We start with an 84-residue helical minibinder, which sits with helices 1, 4 and 5 against a DivIVA domain-containing protein from Micromonosporaceae. Every structure and binding outcome here is a computed prediction, and none comes from an experiment.

Here is the target: MAEAFMIALRGYDMAQVDALLQQADDALASGSETLRSTARRAIQDAQFRQRLRGYARYQVDQALRDRLQKLT

And here is the starting design: SSIEQRIFRGFGAGKEEVPEAFAEALGEHSPEKARELRALLERTRGMSREDRLAEIEAFIDEVVDGMSDDEFDRFRARFRELYQ

Structure prediction before any mutation:
């Protein structure tokens, strides 16, 4: 189910968020511990560019925390 | 949303007050970025409304990415003072 993030003033770059969430979701769908570990690290190290119009930061942060729990 | 909408609507409508207030507020953060914005506004004058707004948004995104939260809050407050 695709997230429906709000567009906010000074939010995260949408393409970068979409790519990381796709990586996390692909890892969750796989049986690969290597892919899961890689996705977890990518989330932990993520630094998104911020845009005048981007995804609401608090919503993205929550979605990534949820992915981390599932990847652990 | 309303300040973001006012910024882009003003640039698209060709209102001199919006570009002037934006450039002045930006100049307090970075005189170089303000000069670049003014040059961009000049060189895009003959473009379609849609293409011009895309160019301006790309520039503003680069500037916003380089601001801390405190810098952006000050910029936003200053723009509101100048455009109100």
């Amino acid at each position: 189910m695709a997230e429906a993030f709000m567009i906010a003033l000074r939010g995260y770059d949408m393409a970068q968020v979409d790519a990381l969430l796709q990586q996390a979701d692909d890892a969750l769908a796989s049986g690969s511990e290597t892919l899961r570990s890689t996705a977890r690290r990518a989330i932990q190290d993520a630094q998104f560019r911020q845009r005048l119009r981007g995804y609401a930061r608090y919503q993205v942060d929550q979605a990534l925390r949820d992915r981390l729990q599932k990847l652990t | 949303s309303s300040i973001e909408q006012r910024i882009f609507r003003g640039f698209g409508a060709g209102k001199e007050e919006v570009p002037e207030a934006f450039a002045e507020a930006l100049g307090e953060h970075s005189p170089e970025k303000a000069r670049e914005l003014r040059a961009l506004l000049e060189r895009t004058r003959g473009m379609s409304r849609e293409d011009r707004l895309a160019e301006i948004e790309a520039f503003i995104d680069e500037v916003v990415d380089g601001m801390s939260d405190d810098e952006f809050d000050r910029f936003r407050a200053r723009f509101r003072e100048l455009y109100q």

The site offers two leucines, target L9 and L52, among the arginines R10, R49, R51, R53 and R57. Binder I3 and F72 rest on the first leucine, while F8, I60, V64 and F72 gather around the second. Binder E4 forms a salt bridge with target R53, and binder D69 pairs with target R10 and R57. Our substitutions are all in the binder, and each round is compared with the parent, the best design so far.

Round 1 makes E4->I and V64->A, and given this pair, the variant is expected to fall far short of the parent in binding. In the parent, E4 has its salt bridge and V64 lies against target R10, R51 and L52. The variant cannot be placed reliably on the target. Losing the charge or shrinking the valine could each be responsible.

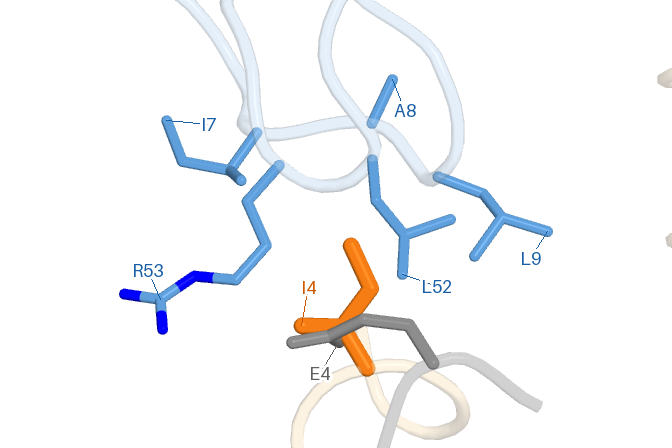
Binder E4->I near target I7, A8, L9, L52 and R53, with the old side chain gray, the new one orange and target residues blue. Throughout, dashed lines are the polar contacts of just the one model drawn; a bond that most other predictions lack is treated as absent in the text.

Round 2 combines M67->D, F72->T and R76->I, and as far as predicted binding goes, the set is highly detrimental. Binder M67 hydrogen-bonds through its backbone to target R10, F72 covers target L9, R10 and L52, and R76 only grazes target L9. No dependable arrangement emerges afterward. Threonine offers much less nonpolar surface than phenylalanine, which makes it a suspect, though we cannot separate the three.

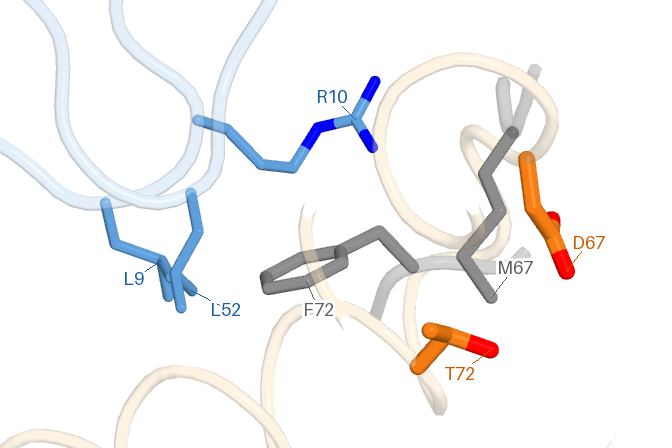
Binder F72->T and M67->D beside target L9, R10 and L52.

In round 3, the computed binding call for E57->Y, D65->F and S68->E is a loss. Binder E57 and S68 only brush target R53 and R10, respectively, whereas D65 leans on target R49 and hydrogen-bonds to the backbone of target Q50. A phenylalanine side chain cannot make that bond, which may matter, but the variant's position is too uncertain to read new contacts.

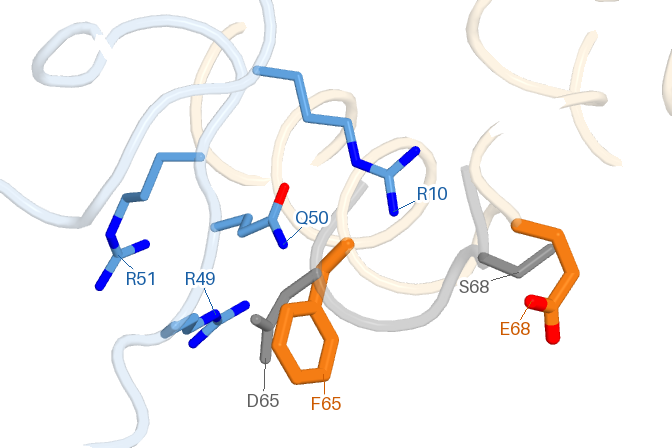
Binder D65->F and S68->E with target R10, R49, Q50 and R51.

Round 4 brings G12->E and D61->N, and the variant is expected to surpass the parent in binding by a wide margin. Glycine 12, on helix 1, has no steady contact, while the glutamate lies along target R53 and forms a salt bridge with it. On helix 4, N61 does what D61 did, touching target R51 and hydrogen-bonding to the backbone of target L52. The new charge pair looks the likelier cause, although neither substitution is tested alone.

Other helix 1 contacts shift too. Binder F8 leaves target L52 and picks up target I7, A8 and L9, binder I3 lets go of target L9, and E4 gives up its salt bridge. We carry both substitutions forward.

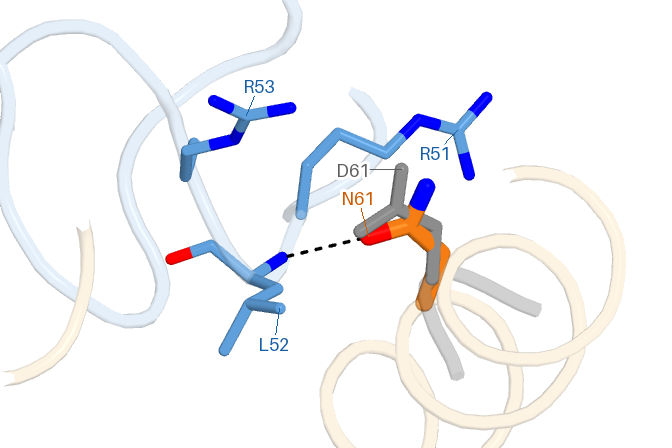
Binder D61->N beside target R51, L52 and R53.

Round 5 tries V64->D alone, which is predicted to be severely detrimental to binding. The valine nestles against target R10 and R51, with its backbone hydrogen-bonded to R10, and with aspartate there is no trustworthy fit. An acid might seem a natural partner for arginines. But arginine also has a hydrocarbon stem, and this position probably needs nonpolar packing.

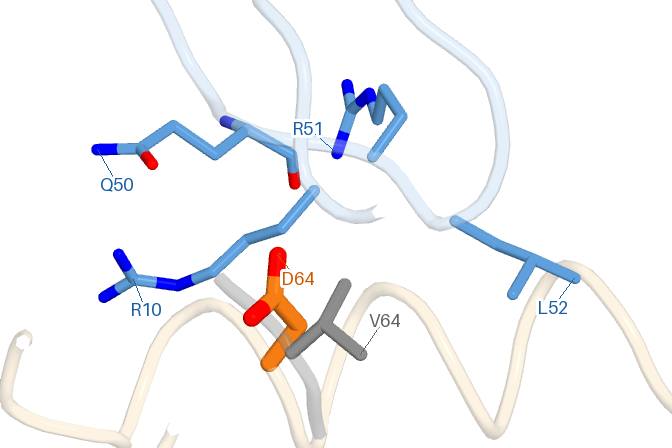
Binder V64->D, laid onto the parent's pose, with target R10, Q50, R51 and L52.

For round 6 we have E4->L, and the predicted binding call is a large loss. In this parent, E4 touches target L9 and hydrogen-bonds to its backbone. The leucine variant finds no clear placement. Leucine could supply packing, but its side chain cannot hydrogen-bond, suggesting that the polar link to the target's strand matters.

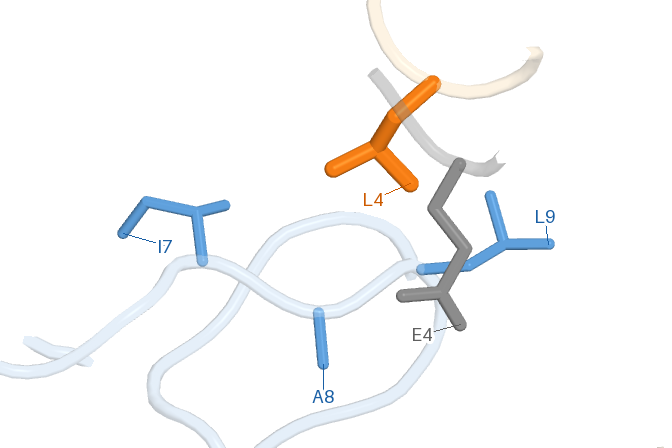
Binder E4->L next to target I7, A8 and L9.

Given D65->I and F72->E in round 7, we expect binding far below the parent's. Binder D65 now has a salt bridge to target R49 as well as its bond to the target Q50 backbone, and F72 rests on target L9 and R10. The variant's contacts are unresolved. We have made a polar contact greasy and a greasy contact charged, and either mismatch might be enough.

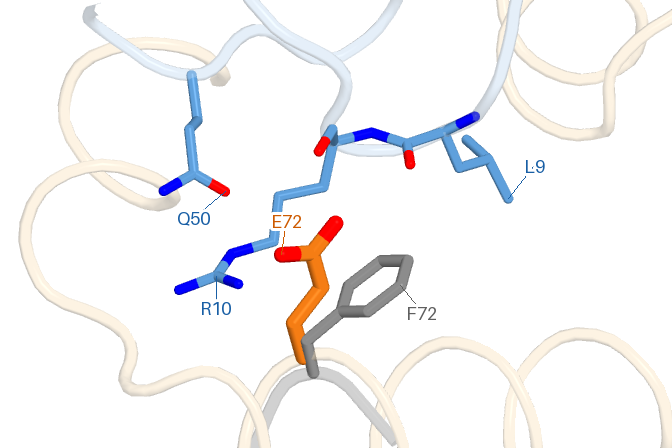
Binder F72->E, overlaid on the parent's pose, with target L9, R10 and Q50.

Round 8 pairs E4->Y with E57->D, and for modelled binding the pair is strongly detrimental. The parent holds the target L9 backbone through E4 and makes a salt bridge to target R53 through E57. The variant has no convincing position. Tyrosine may be too bulky beside the strand, and aspartate, though still negative, may not reach the arginine.

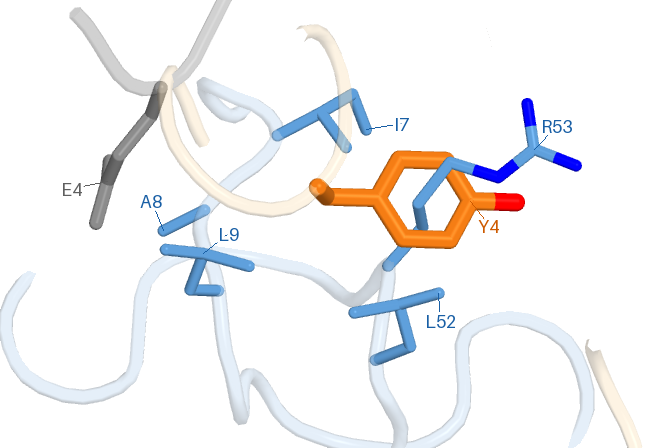
Binder E4->Y, superimposed on the parent's pose, with target I7, A8, L9, L52 and R53.

Round 9 makes E57->Q, V64->E and D65->Q, and the computed call is a heavy loss in binding. The glutamines remove the charges that pair with target R53 and R49, while glutamate puts a charge where valine meets target R10 and R51. No reliable complex is modelled. That echoes V64->D, but here all three substitutions could contribute.

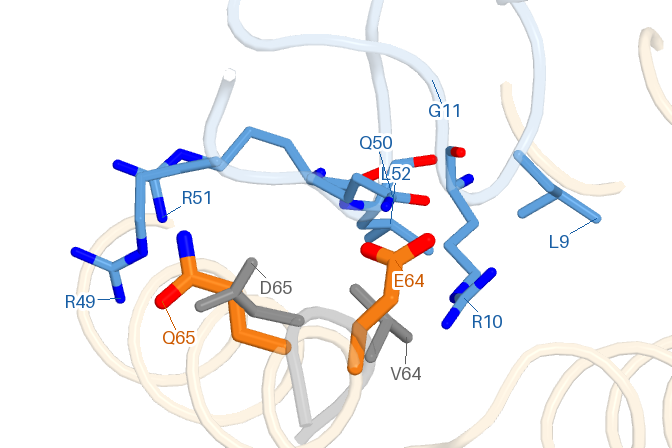
Binder V64->E and D65->Q, laid onto the parent's pose, with target L9 to G11 and R49 to L52.

With E57->Y and D69->E, the round 10 variant is expected to bind far less well than the parent. Both original acids make salt bridges, E57 to target R53 and D69 to target R10 and R57, and we cannot say where their replacements sit. Tyrosine drops a charge, and glutamate's extra length might disturb the other pairing.

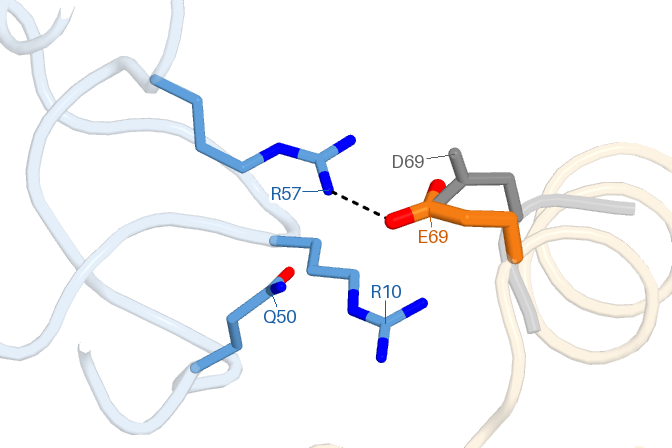
Binder D69->E among target R10, Q50 and R57.

Round 11 introduces E4->T and D65->A, which together are sharply detrimental to predicted binding. Both parent residues hydrogen-bond to the target's backbone, at L9 and Q50 respectively, and the variant settles into no clear arrangement. Threonine may be too short for the first bond. Alanine's side chain can supply neither the second nor the salt bridge to target R49.

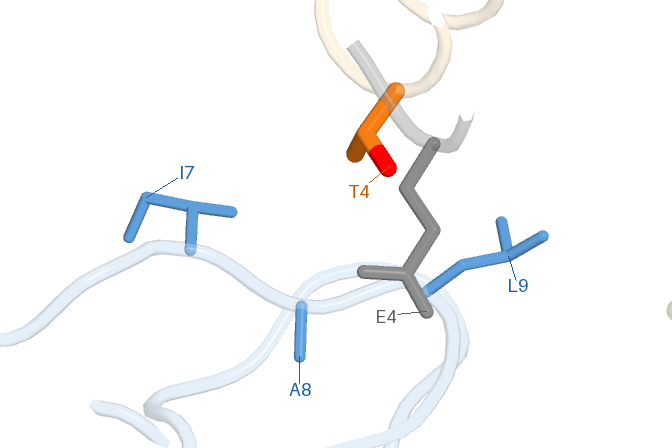
Binder E4->T alongside target I7, A8 and L9.

In round 12, the modelled binding call for E4->G is a large loss. Where glutamate gives both packing and a hydrogen bond, glycine hardly reaches target L9. Binder F8 slips off target I7 and A8, and V64 loses target R51. Binder F8 and F22 do gain contact with target L52, apparently without compensating. A reasonable inference is that E4 keeps helix 1 aligned with the target's strand, a job neither glycine nor leucine can do.

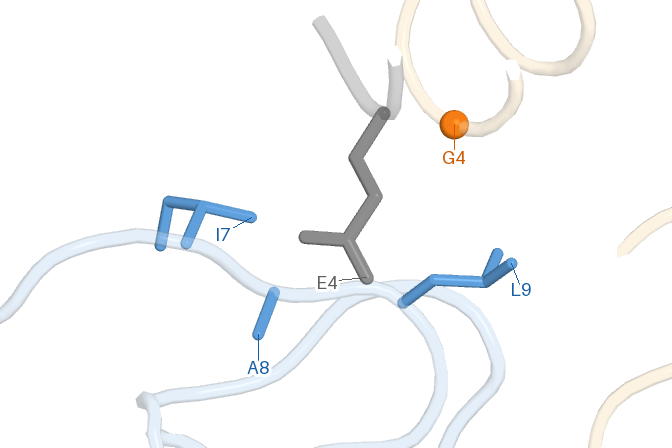
Binder E4->G with target I7, A8 and L9.

Given F8->L in round 13, the variant is expected to surpass the parent in binding. The phenylalanine on helix 1 contacts target I7, A8, L9 and R53. Leucine keeps all of these and also reaches target L52. Its smaller, branched side chain may fit more comfortably between the two stretches of target chain. Since it is the only substitution, it earns the credit, and L8 joins the parent.

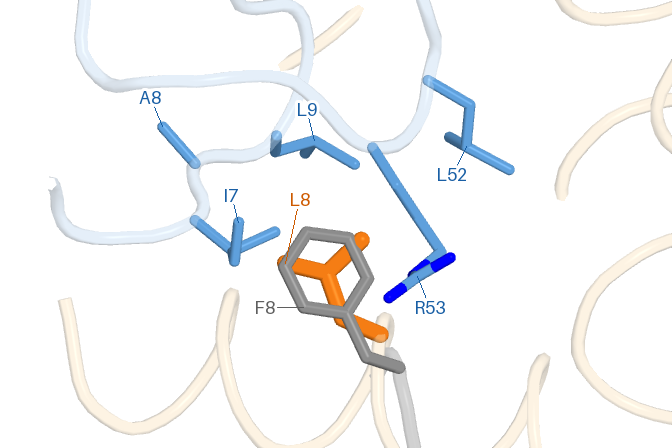
Binder F8->L amid target I7, A8, L9, L52 and R53.

Round 14 is I60->L, and as far as predicted binding goes, it is neutral. Either side chain sits against target L52 from helix 4, and in the variant binder F22 touches that leucine too. The position seems to accept both shapes of an equally sized nonpolar group. The parent stays as it is.

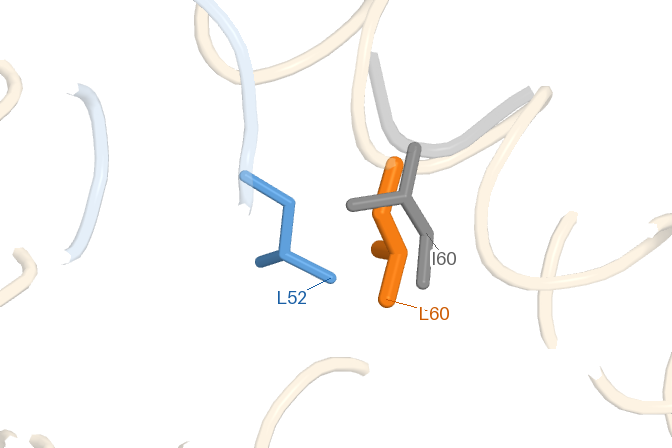
Binder I60->L beside target L52.

Round 16 comes after one more test of this same parent, round 15, where the computed binding call for D69->Y is a large loss. The aspartate on helix 5 forms salt bridges with target R10 and R57. Tyrosine instead rests on target R10 and hydrogen-bonds to target Q50 and R57, while binder V64 loses its backbone bond to target R10. So the new residue is well connected, but neutral contacts seem a poor exchange for charge pairing.

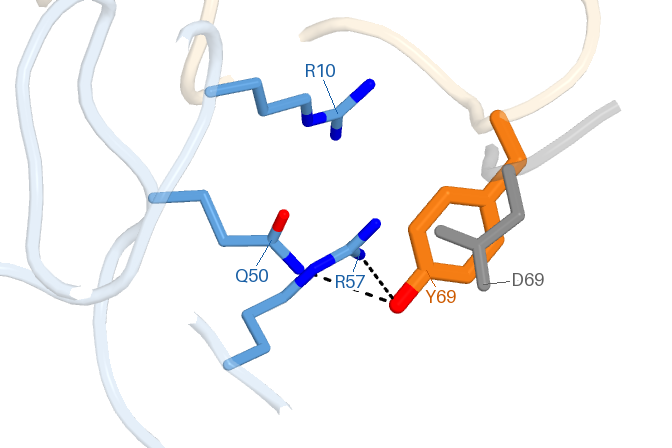
Binder D69->Y with target R10, Q50 and R57.

Round 16 combines I60->L, N61->D and R80->F, and the variant is expected to bind better than the parent. L60 keeps the contact with target L52. D61, the starting residue again, still touches target R51 and bonds to the target L52 backbone. F80 just brushes target L9, where arginine had no steady contact. Elsewhere, binder E62 gains a salt bridge to target R51, and E4 picks up target A8 and shows its bond to the target L9 backbone again.

Adding an acid and removing an arginine makes the binder more negative, which plausibly suits this site. I60->L was neutral alone, but we cannot assign the gain to any one substitution. All three go forward.

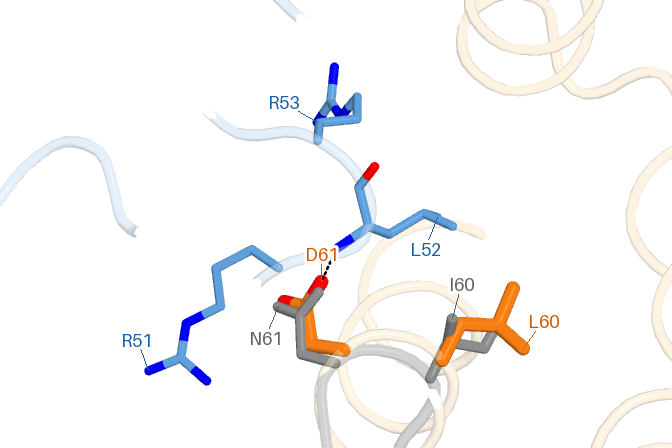
Binder N61->D and I60->L near target R51, L52 and R53.

Round 17 tries V64->I and G66->A, a pair predicted to be detrimental to binding. Valine contacts target R10, R51 and L52, while isoleucine keeps R10 and L52 but loses R51 and the backbone hydrogen bond to R10. Binder position 66 has no steady contact either way. Also gone are binder E62's salt bridge to target R51, S68's backbone bond to target R10 and F79's contact with target L9. Either the larger side chain or the loss of glycine might nudge the end of helix 4.

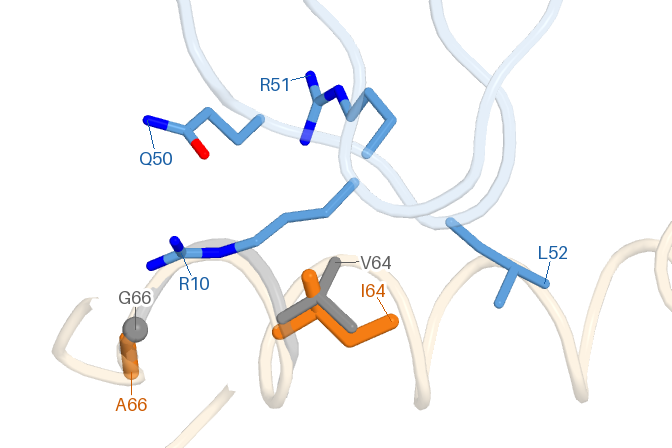
Binder V64->I and G66->A with target R10, Q50, R51 and L52.

In round 18, the predicted binding call for E4->P, D61->E and F72->Y is a large loss. In the parent, E4 and D61 bond to the target's backbone at L9 and L52, and F72 lies on target L9 and R10. The variant cannot be positioned with any certainty. Proline removes a hydrogen-bonding side chain, glutamate lengthens another, and tyrosine adds a hydroxyl at a packing contact, so any of them could be at fault.

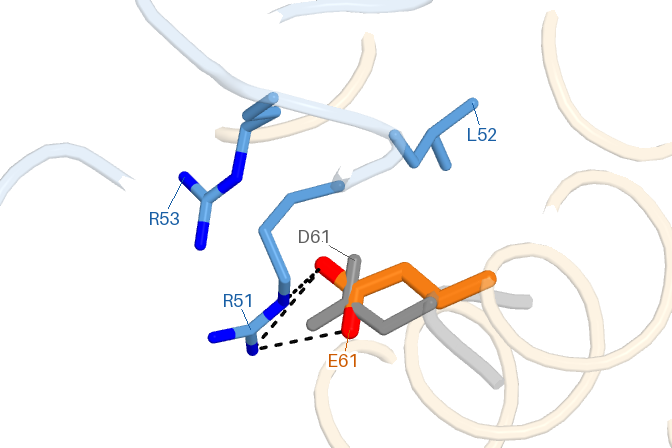
Binder D61->E next to target R51, L52 and R53.

The best design overall is therefore the one from round 16, predicted to bind far better than the start and with a confidently modelled interface. Its net substitutions are F8->L, G12->E, I60->L and R80->F.

Here is its sequence: SSIEQRILRGFEAGKEEVPEAFAEALGEHSPEKARELRALLERTRGMSREDRLAEIEAFLDEVVDGMSDDEFDRFRARFFELYQ

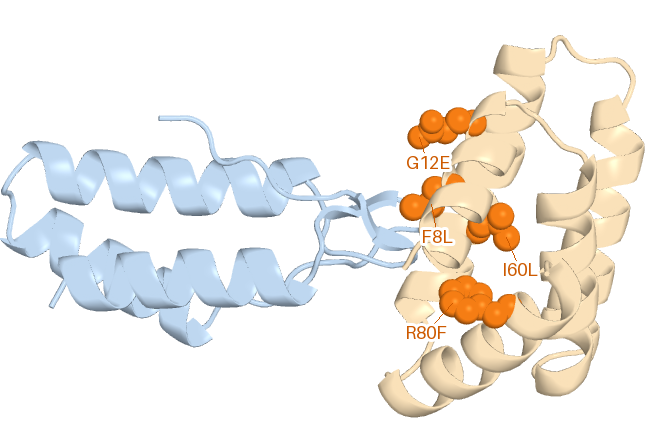
The whole final complex, with the target pale blue, the binder pale orange and side chains that differ from the start as orange spheres.

So what does this target want? The predictions favor a nonpolar center with acids around it. In the center, binder L8, F72 and F79 cover target L9, while binder F11, L60 and V64 cover target L52. Leucine is preferred to phenylalanine at position 8, either leucine or isoleucine serves at 60, and valine is the best residue tried at 64.

Around that center, binder E12 and E57 pair with target R53, E62 with target R49 and R51, D65 with target R49, and D69 with target R10 and R57. Binder E4, Q5, D61 and D65 hydrogen-bond to the target's backbone, and the binder's own backbone at 64, 67 and 68 holds target R10.

The clearest things to avoid, judging from single substitutions, are leucine or glycine at binder position 4, aspartate at 64 and tyrosine at 69. Replacements at 57, 65 and 72 also fare poorly, though only tested in combinations, so there the predictions more tentatively favor keeping the two acids and the phenylalanine.